Interviewer: The target is an archaeal SCP2 domain-containing protein.

Target sequence: MASREEVMKGLERVKARFNDPAIKEKFKDFTKKMQFSFTDLNTSFVMDIENGEVKSLEEKNIEKPDILVTTTSDIFLGILDKKVNPMTSYMTGKIKVKGAMGDLLKLQKIML

Starting minibinder: MSKERVLRVADMLIEVFSALKNPPHKEAYKEIIRILREAKKNPENKKEYFERAYEIAVKVYPHELFKQWWKSLIEN

Computed backbone of the complex, before any changes:
């Protein structure tokens, strides 16, 4: 189990991907609220993305996020560090994702 | 698709099927892995090998996100 601070630093790494001009262009029409729920830490974070820019990243739980990712801290960081295959995690139930299929496919490129 | 990319995609898919543990599909996982290893040995024929592996894979895991993920890996 990783710390809350380690998870927050991981989420900052995800946020930083949106500083890449190529990512900004691909996501220029992407306005979504993404919630990351960590079952081992009993907490959630919401990344508010507006037109490909991350407007906020806050520890909170919202009722109807556009995209909901539910996992554990170790799985999440392992995926970011490329030590854990995200599709293997999905197929074995270690990460659950809810959202529109097009959004989920687009987000795969950021997590890789 | 470059030869290097064929190797990376095949290794990624082999990793997935090596981690799956559903006993009724054990032989299917082995056959998928065997075919993906052939793709690594014969990257010039990659399309045929990936298509054969895909046909087996979707019979044992017919999930739409997985199907689209596989297609996105190959179609570049």
């Amino acid at each position: 189990m990783a710390s809350r601070e380690e998870v927050m630093k991981g989420l900052e790494r995800v946020k930083a991907r949106f500083n890449d001009p190529a990512i900004k262009e691909k996501f220029k029409d992407f306005t979504k609220k993404m919630q990351f729920s960590f079952t081992d830490l009993n907490t959630s974070f919401v990344m508010d993305i507006e037109n490909g820019e991350v407007k906020s990243l806050e520890e909170k739980n919202i009722e109807k996020p556009d995209i909901l990712v539910t996992t554990t801290s170790d799985i999440f960081l392992g995926i970011l560090d490329k030590k854990v295959n995200p599709m293997t995690s999905y197929m074995t139930g270690k990460i659950k994702v809810k959202g529109a299929m097009g959004d989920l496919l687009k987000l795969q490129k950021i997590m890789l | 698709m470059s030869k290097e990319r064929v190797l990376r995609v095949a290794d990624m898919l082999i990793e997935v099927f090596s981690a799956l543990k559903n006993p009724p599909h054990k032989e299917a996982y082995k056959e998928i892995i065997r075919i993906l290893r052939e793709a690594k040995k014969n990257p010039e024929n990659k399309k045929e090998y990936f298509e054969r592996a895909y046909e087996i894979a979707v019979k044992v895991y017919p999930h739409e996100l997985f199907k689209q993920w596989w297609k996105s890996l190959i179609e570049n």

Designer: Every structure and outcome here is a computed prediction, not a measurement.

Interviewer: The first design makes the binder edits E15L and E64Q. E15 grazes the target's N85 and T88, and E64 rests against its M101. How does it compare with the start?

Designer: It probably underperforms. No reliable bound arrangement emerges, so the contacts can't explain why. The start remains the template, the best design so far, on which new edits are made.

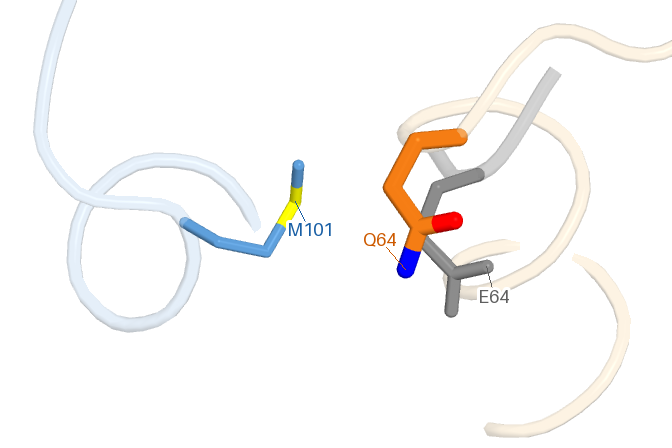
E64Q beside target M101, with the old side chain gray, the new one orange and target residues blue. These views use one predicted model apiece and draw its polar contacts as dashes; the discussion ignores those that don't recur across predictions.

Interviewer: Binder F66, in helix 4, lies against target M87 and M91. Does F66Y lose predicted affinity?

Designer: Yes, the predicted affinity drops, and the binder's placement is uncertain. The added hydroxyl may be unwelcome beside these greasy methionines.

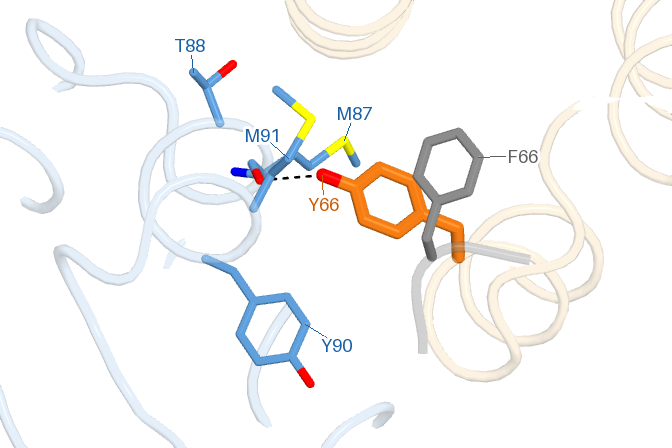
F66Y with target M87, T88, Y90 and M91.

Interviewer: The binder's loop residue H63 touches and hydrogen-bonds to target Y90, while Q68 leans on target L105. Is the modelled effect of H63D with Q68E positive, negative or null?

Designer: Strongly positive, and this becomes the template. D63 and E68 keep the same partners, so the contacts don't explain the gain. Added negative charge might suit a surface carrying target K109, but neither edit can be credited alone.

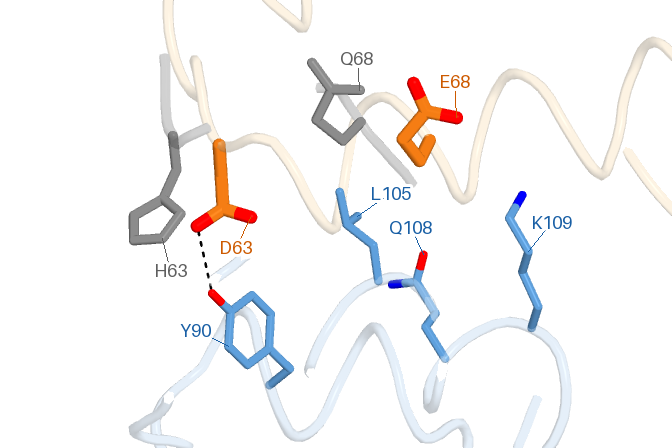
H63D and Q68E with target Y90, L105, Q108 and K109.

Interviewer: Binder L65 nestles among target Y90, M101, L104, L105 and Q108, with a backbone hydrogen bond to Q108. Binder W69 meets target M87 and L112. What do L65Y and W69N do to predicted binding strength?

Designer: It falls sharply in the prediction, with no trustworthy pose. Tyrosine may crowd the leucine's site, and asparagine gives up a broad nonpolar surface, but either could be responsible.

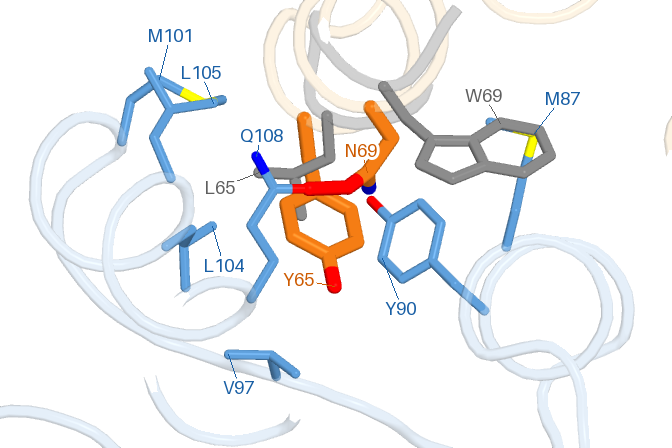
L65Y and W69N with target M87, Y90, M101, L104, L105 and Q108.

Interviewer: Take that same leucine alone. Is L65T expected to bind more strongly or weakly than the template?

Designer: Much more weakly, by the prediction. T65 reaches only target Y90, and binder E64 loses target M101. Threonine is probably too short and polar to fill this hydrophobic site.

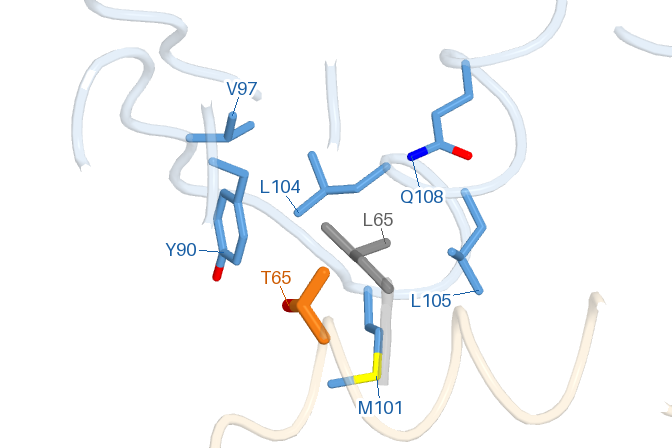
L65T with target Y90, V97, M101, L104, L105 and Q108.

Interviewer: Binder F17, in helix 1, only brushes target M91, while F66 sits against target M87 and M91. How would F17M with F66I change engagement?

Designer: Modelled engagement weakens greatly. M17 stays marginal, and I66 touches target M87, Y90 and M91. Binder Y61 gains a hydrogen bond to the backbone of target M91, while L65 loses its bond to target Q108. A branched side chain may fit less well than a flat ring, though F17M could also disturb the binder's own packing.

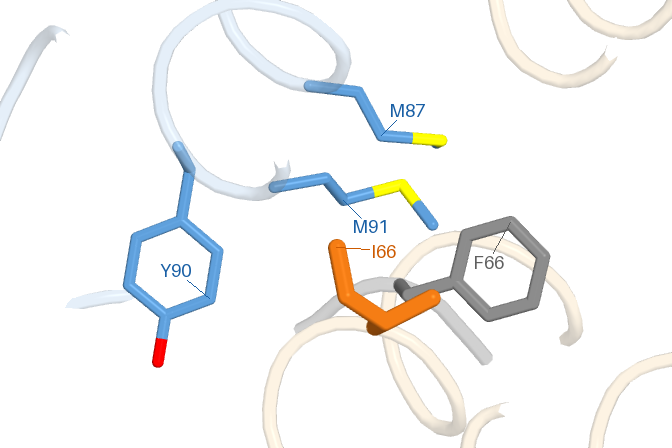
F66I with target M87, Y90 and M91.

Interviewer: The binder's loop residue L20 also contacts target M91. How does L20Y, paired with F66V, compare with the template?

Designer: It probably does worse. Y20 shifts to target T92, and V66 meets target Y90 and M91 but not M87. Binder Y61 again bonds to the M91 backbone. Reduced methionine packing may be the cost, through either edit.

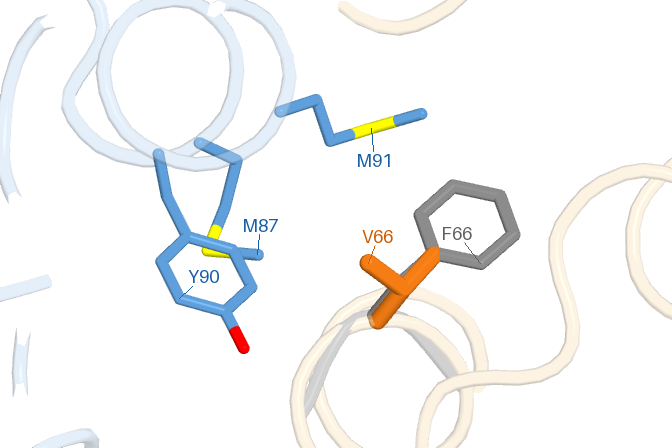
F66V with target M87, Y90 and M91.

Interviewer: Next, E15L changes the glutamate skimming target N85 and T88, and L65M changes the leucine between target Y90 and the M101 helix. Is predicted affinity lost?

Designer: No, it is predicted to be about the same, and the template stays. L15 grazes target N85. M65 keeps target Y90, M101 and L104 but lets go of L105 and Q108, and binder V16 loses target M91. Flexible, nonpolar methionine seems a reasonable substitute for leucine, at least in this pairing.

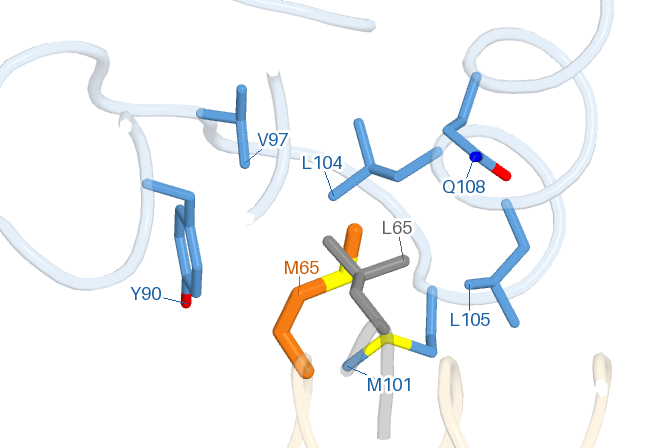
L65M with target Y90, M101, L104, L105 and Q108.

Interviewer: With binder F66 on target M87 and M91, and E68 on target L105, what is the impact of F66W plus E68L?

Designer: Computed binding strength decreases a great deal. W66 keeps the methionines, L68 adds target M101, and binder L13 and E15 engage target M87 and N85, respectively. But binder E64 loses M101, and L65 loses L105 and its bond to target Q108. The larger ring may displace helix 4, or the charge at 68 may matter.

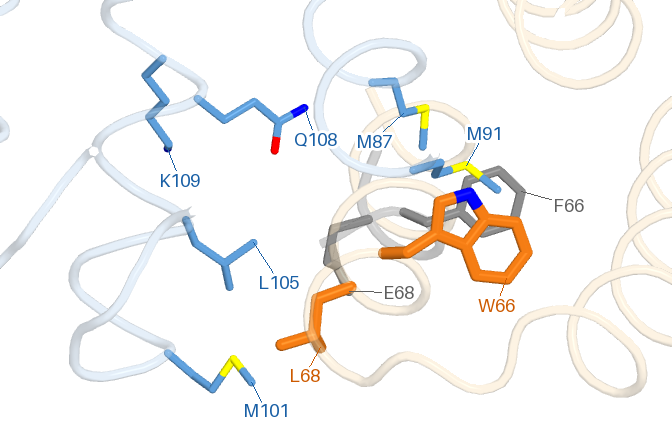
F66W and E68L with target M87, M91, M101, L105 and K109.

Interviewer: Suppose L65R replaces the leucine in the site around target Y90, and F66V replaces the ring on the methionines. Is the predicted binding stronger or weaker?

Designer: Far weaker in the model. R65 hydrogen-bonds to target Y90 and the V97 backbone, but loses L105 and Q108, and V66 loses target M87. The new bonds may not repay burying a charge, though the valine could contribute too.

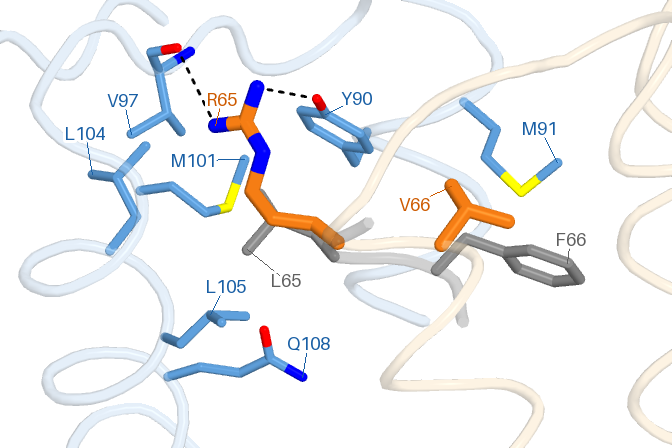
L65R and F66V with target Y90, M91, V97, M101 and L104.

Interviewer: Y61, in a binder loop, rests on target M91. How would Y61L change engagement?

Designer: It strengthens predicted engagement and joins the template. L61 still touches M91, while helix 1 gains contacts: the M12 backbone and E15 hydrogen-bond to target N85, and L13 meets target M87. Binder L65 loses its bond to target Q108, and W69 leaves target L112. The smaller residue may let helix 1 settle closer.

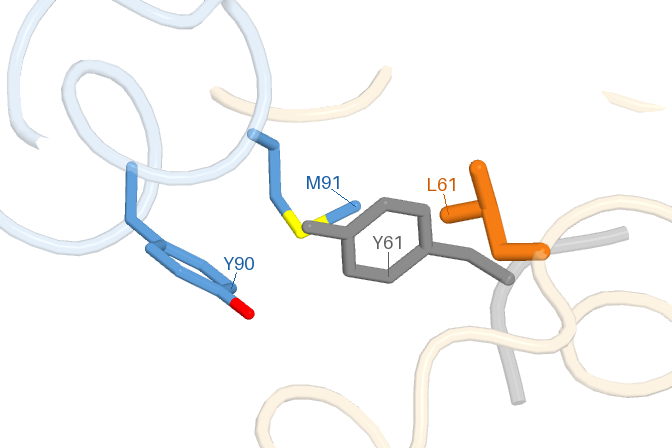
Y61L with target Y90 and M91.

Interviewer: Binder M12 has that bond to N85 and also touches target M87, and L61 sits on target M91. How does M12H with L61W compare?

Designer: It probably falls far short of the template. W61 keeps M91, but H12 hardly reaches N85, and binder L13 and E15 lose their contacts, although L65 regains its bond to target Q108. Bulk at 61 may undo the closer seating, or histidine may fit poorly.

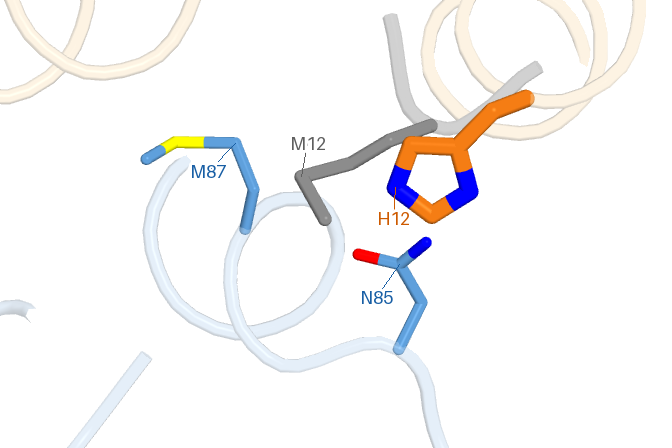
M12H with target N85 and M87.

Interviewer: Binder W69 now covers target P86, M87 and Q108, and hydrogen-bonds to Q108. Does W69F lose predicted affinity?

Designer: Yes, a loss is predicted. F69 still touches M87 and Q108, but P86 and the hydrogen bond are gone, and binder L73 comes off M87. Both tryptophan's breadth and its ring NH appear useful.

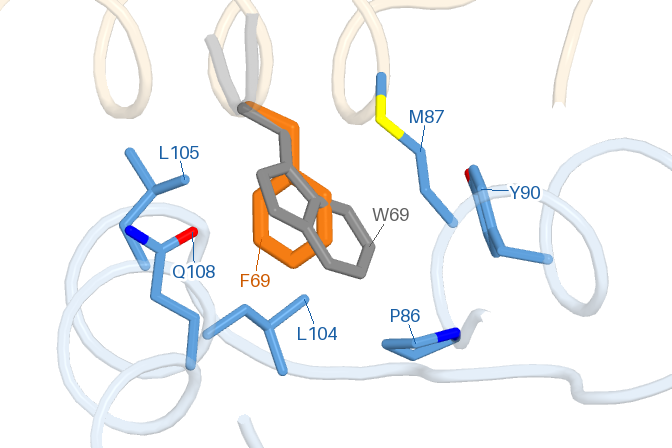
W69F with target P86, M87 and Q108.

Interviewer: Back at the binder's phenylalanine on target M87 and M91, is the computed effect of F66E positive, negative or null?

Designer: Strongly negative, and the complex can't be modelled with confidence. A carboxylate would probably pay heavily for shedding water against the methionines.

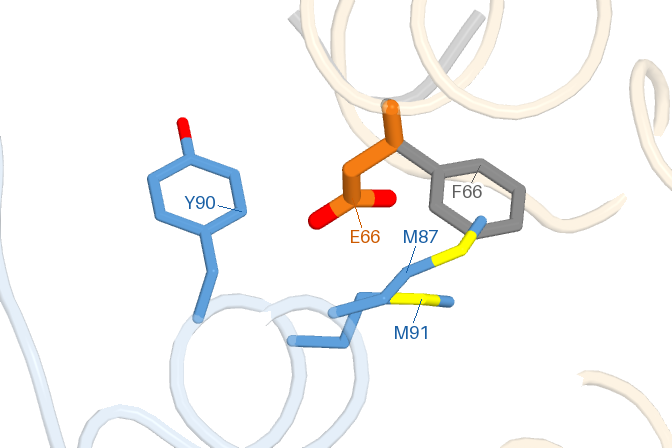
F66E with target M87, Y90 and M91.

Interviewer: Binder E15 touches and hydrogen-bonds to target N85. What does E15Y do to expected binding strength?

Designer: It is expected to fall steeply. Y15 lies against N85 without the bond. Binder M12 loses its own bond to N85, L13 leaves target M87, and V16 leaves target T88. Leucine was tolerated alongside L65M when this position was peripheral, but with helix 1 engaged, a bulky ring may pry it away.

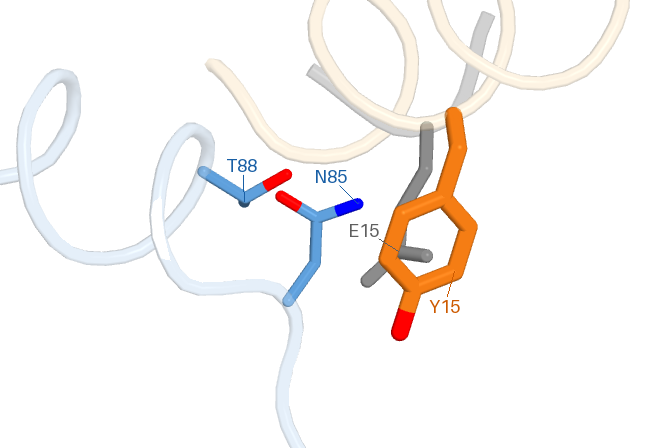
E15Y with target N85 and T88.

Interviewer: And E15D, at that same glutamate on target N85? Is it a stronger or weaker predicted binder?

Designer: Stronger, the prediction says, and it becomes the template. D15 hydrogen-bonds to target N85 and T88, and the backbone of binder V16 gains a bond to T88. The shorter acid probably allows a closer approach while keeping the polar chemistry.

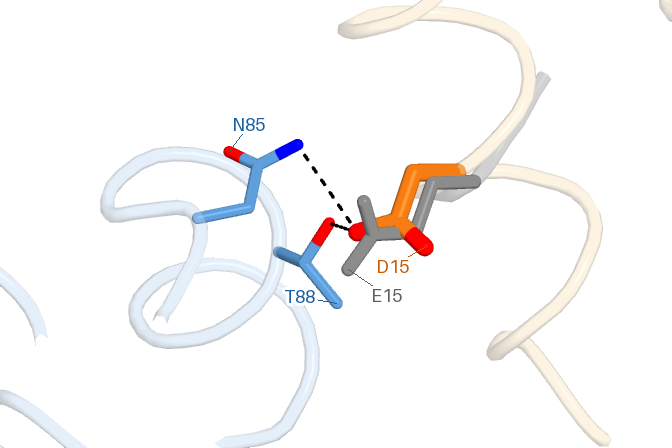
E15D with target N85 and T88.

Interviewer: S72, in the binder's helix 4, hydrogen-bonds to target Q108. How would S72T change engagement?

Designer: Predicted engagement is essentially unchanged, so the template keeps serine. T72 makes the same bond, suggesting that the extra methyl group matters little.

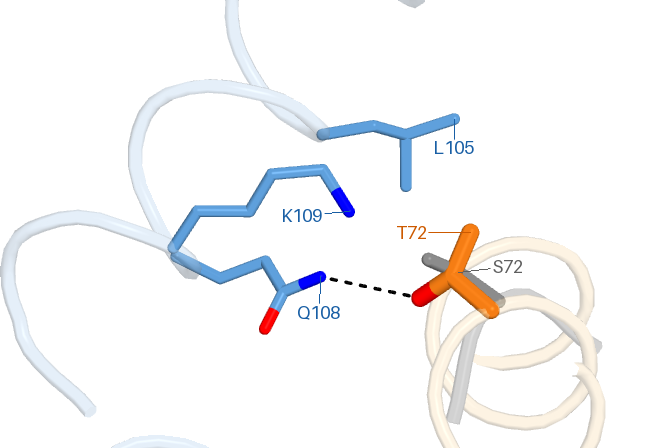
S72T with target L105, Q108 and K109.

Interviewer: Binder M12 now touches target L112, with its backbone bonded to N85. Binder V16 fits against target M87, T88 and M91, with its backbone bonded to T88. How does M12S with V16I compare?

Designer: It probably underperforms by a wide margin. I16 keeps the valine's contacts, and S12 adds a side-chain bond to N85 but loses L112. Binder L13 and F66 both lose M87, and E68 loses target M101. Lost nonpolar bulk at 12 or crowding at 16 could be the cause.

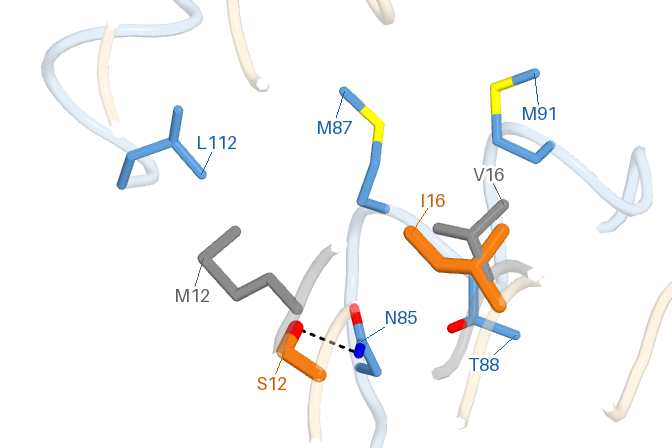
V16I and M12S with target N85, M87, T88, M91 and L112.

Interviewer: Which design is best overall?

Designer: The one carrying E15D, Y61L, H63D and Q68E. It is predicted to bind far better than the start, with a confidently modelled interface.

Final sequence: MSKERVLRVADMLIDVFSALKNPPHKEAYKEIIRILREAKKNPENKKEYFERAYEIAVKVLPDELFKEWWKSLIEN

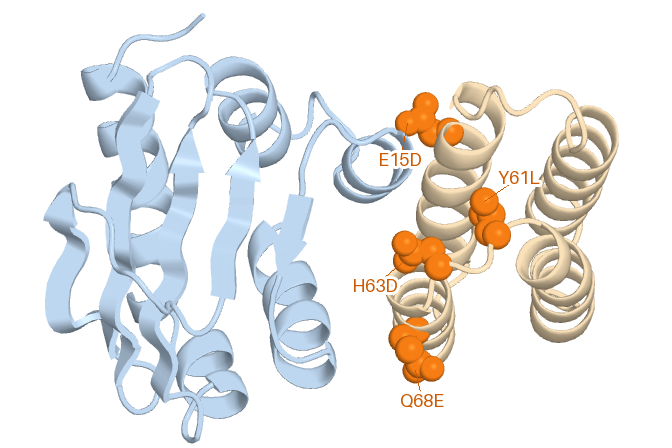
The final complex, with the target pale blue, the binder pale orange and side chains that differ from the start as orange spheres.

Interviewer: What does this target want from a binder?

Designer: The predictions favor closely fitted nonpolar side chains over the target's M87 and M91, supplied by binder L13, V16, L20, L61, F66, W69 and L73. They prefer phenylalanine at 66, tryptophan over phenylalanine at 69, and leucine over tyrosine at 61. The site formed by target Y90, M101 and L104 suits leucine at 65, or possibly methionine.

Around that core, they favor compact polar groups: aspartate at 15 for target N85 and T88, and serine or threonine at 72 for target Q108. Binder D63 and E68 are favored as a pair. They disfavor polar or charged replacements at 65 and 66 and a bulky ring at 15. Extra contacts alone are a poor guide, since several designs add some and still fare worse.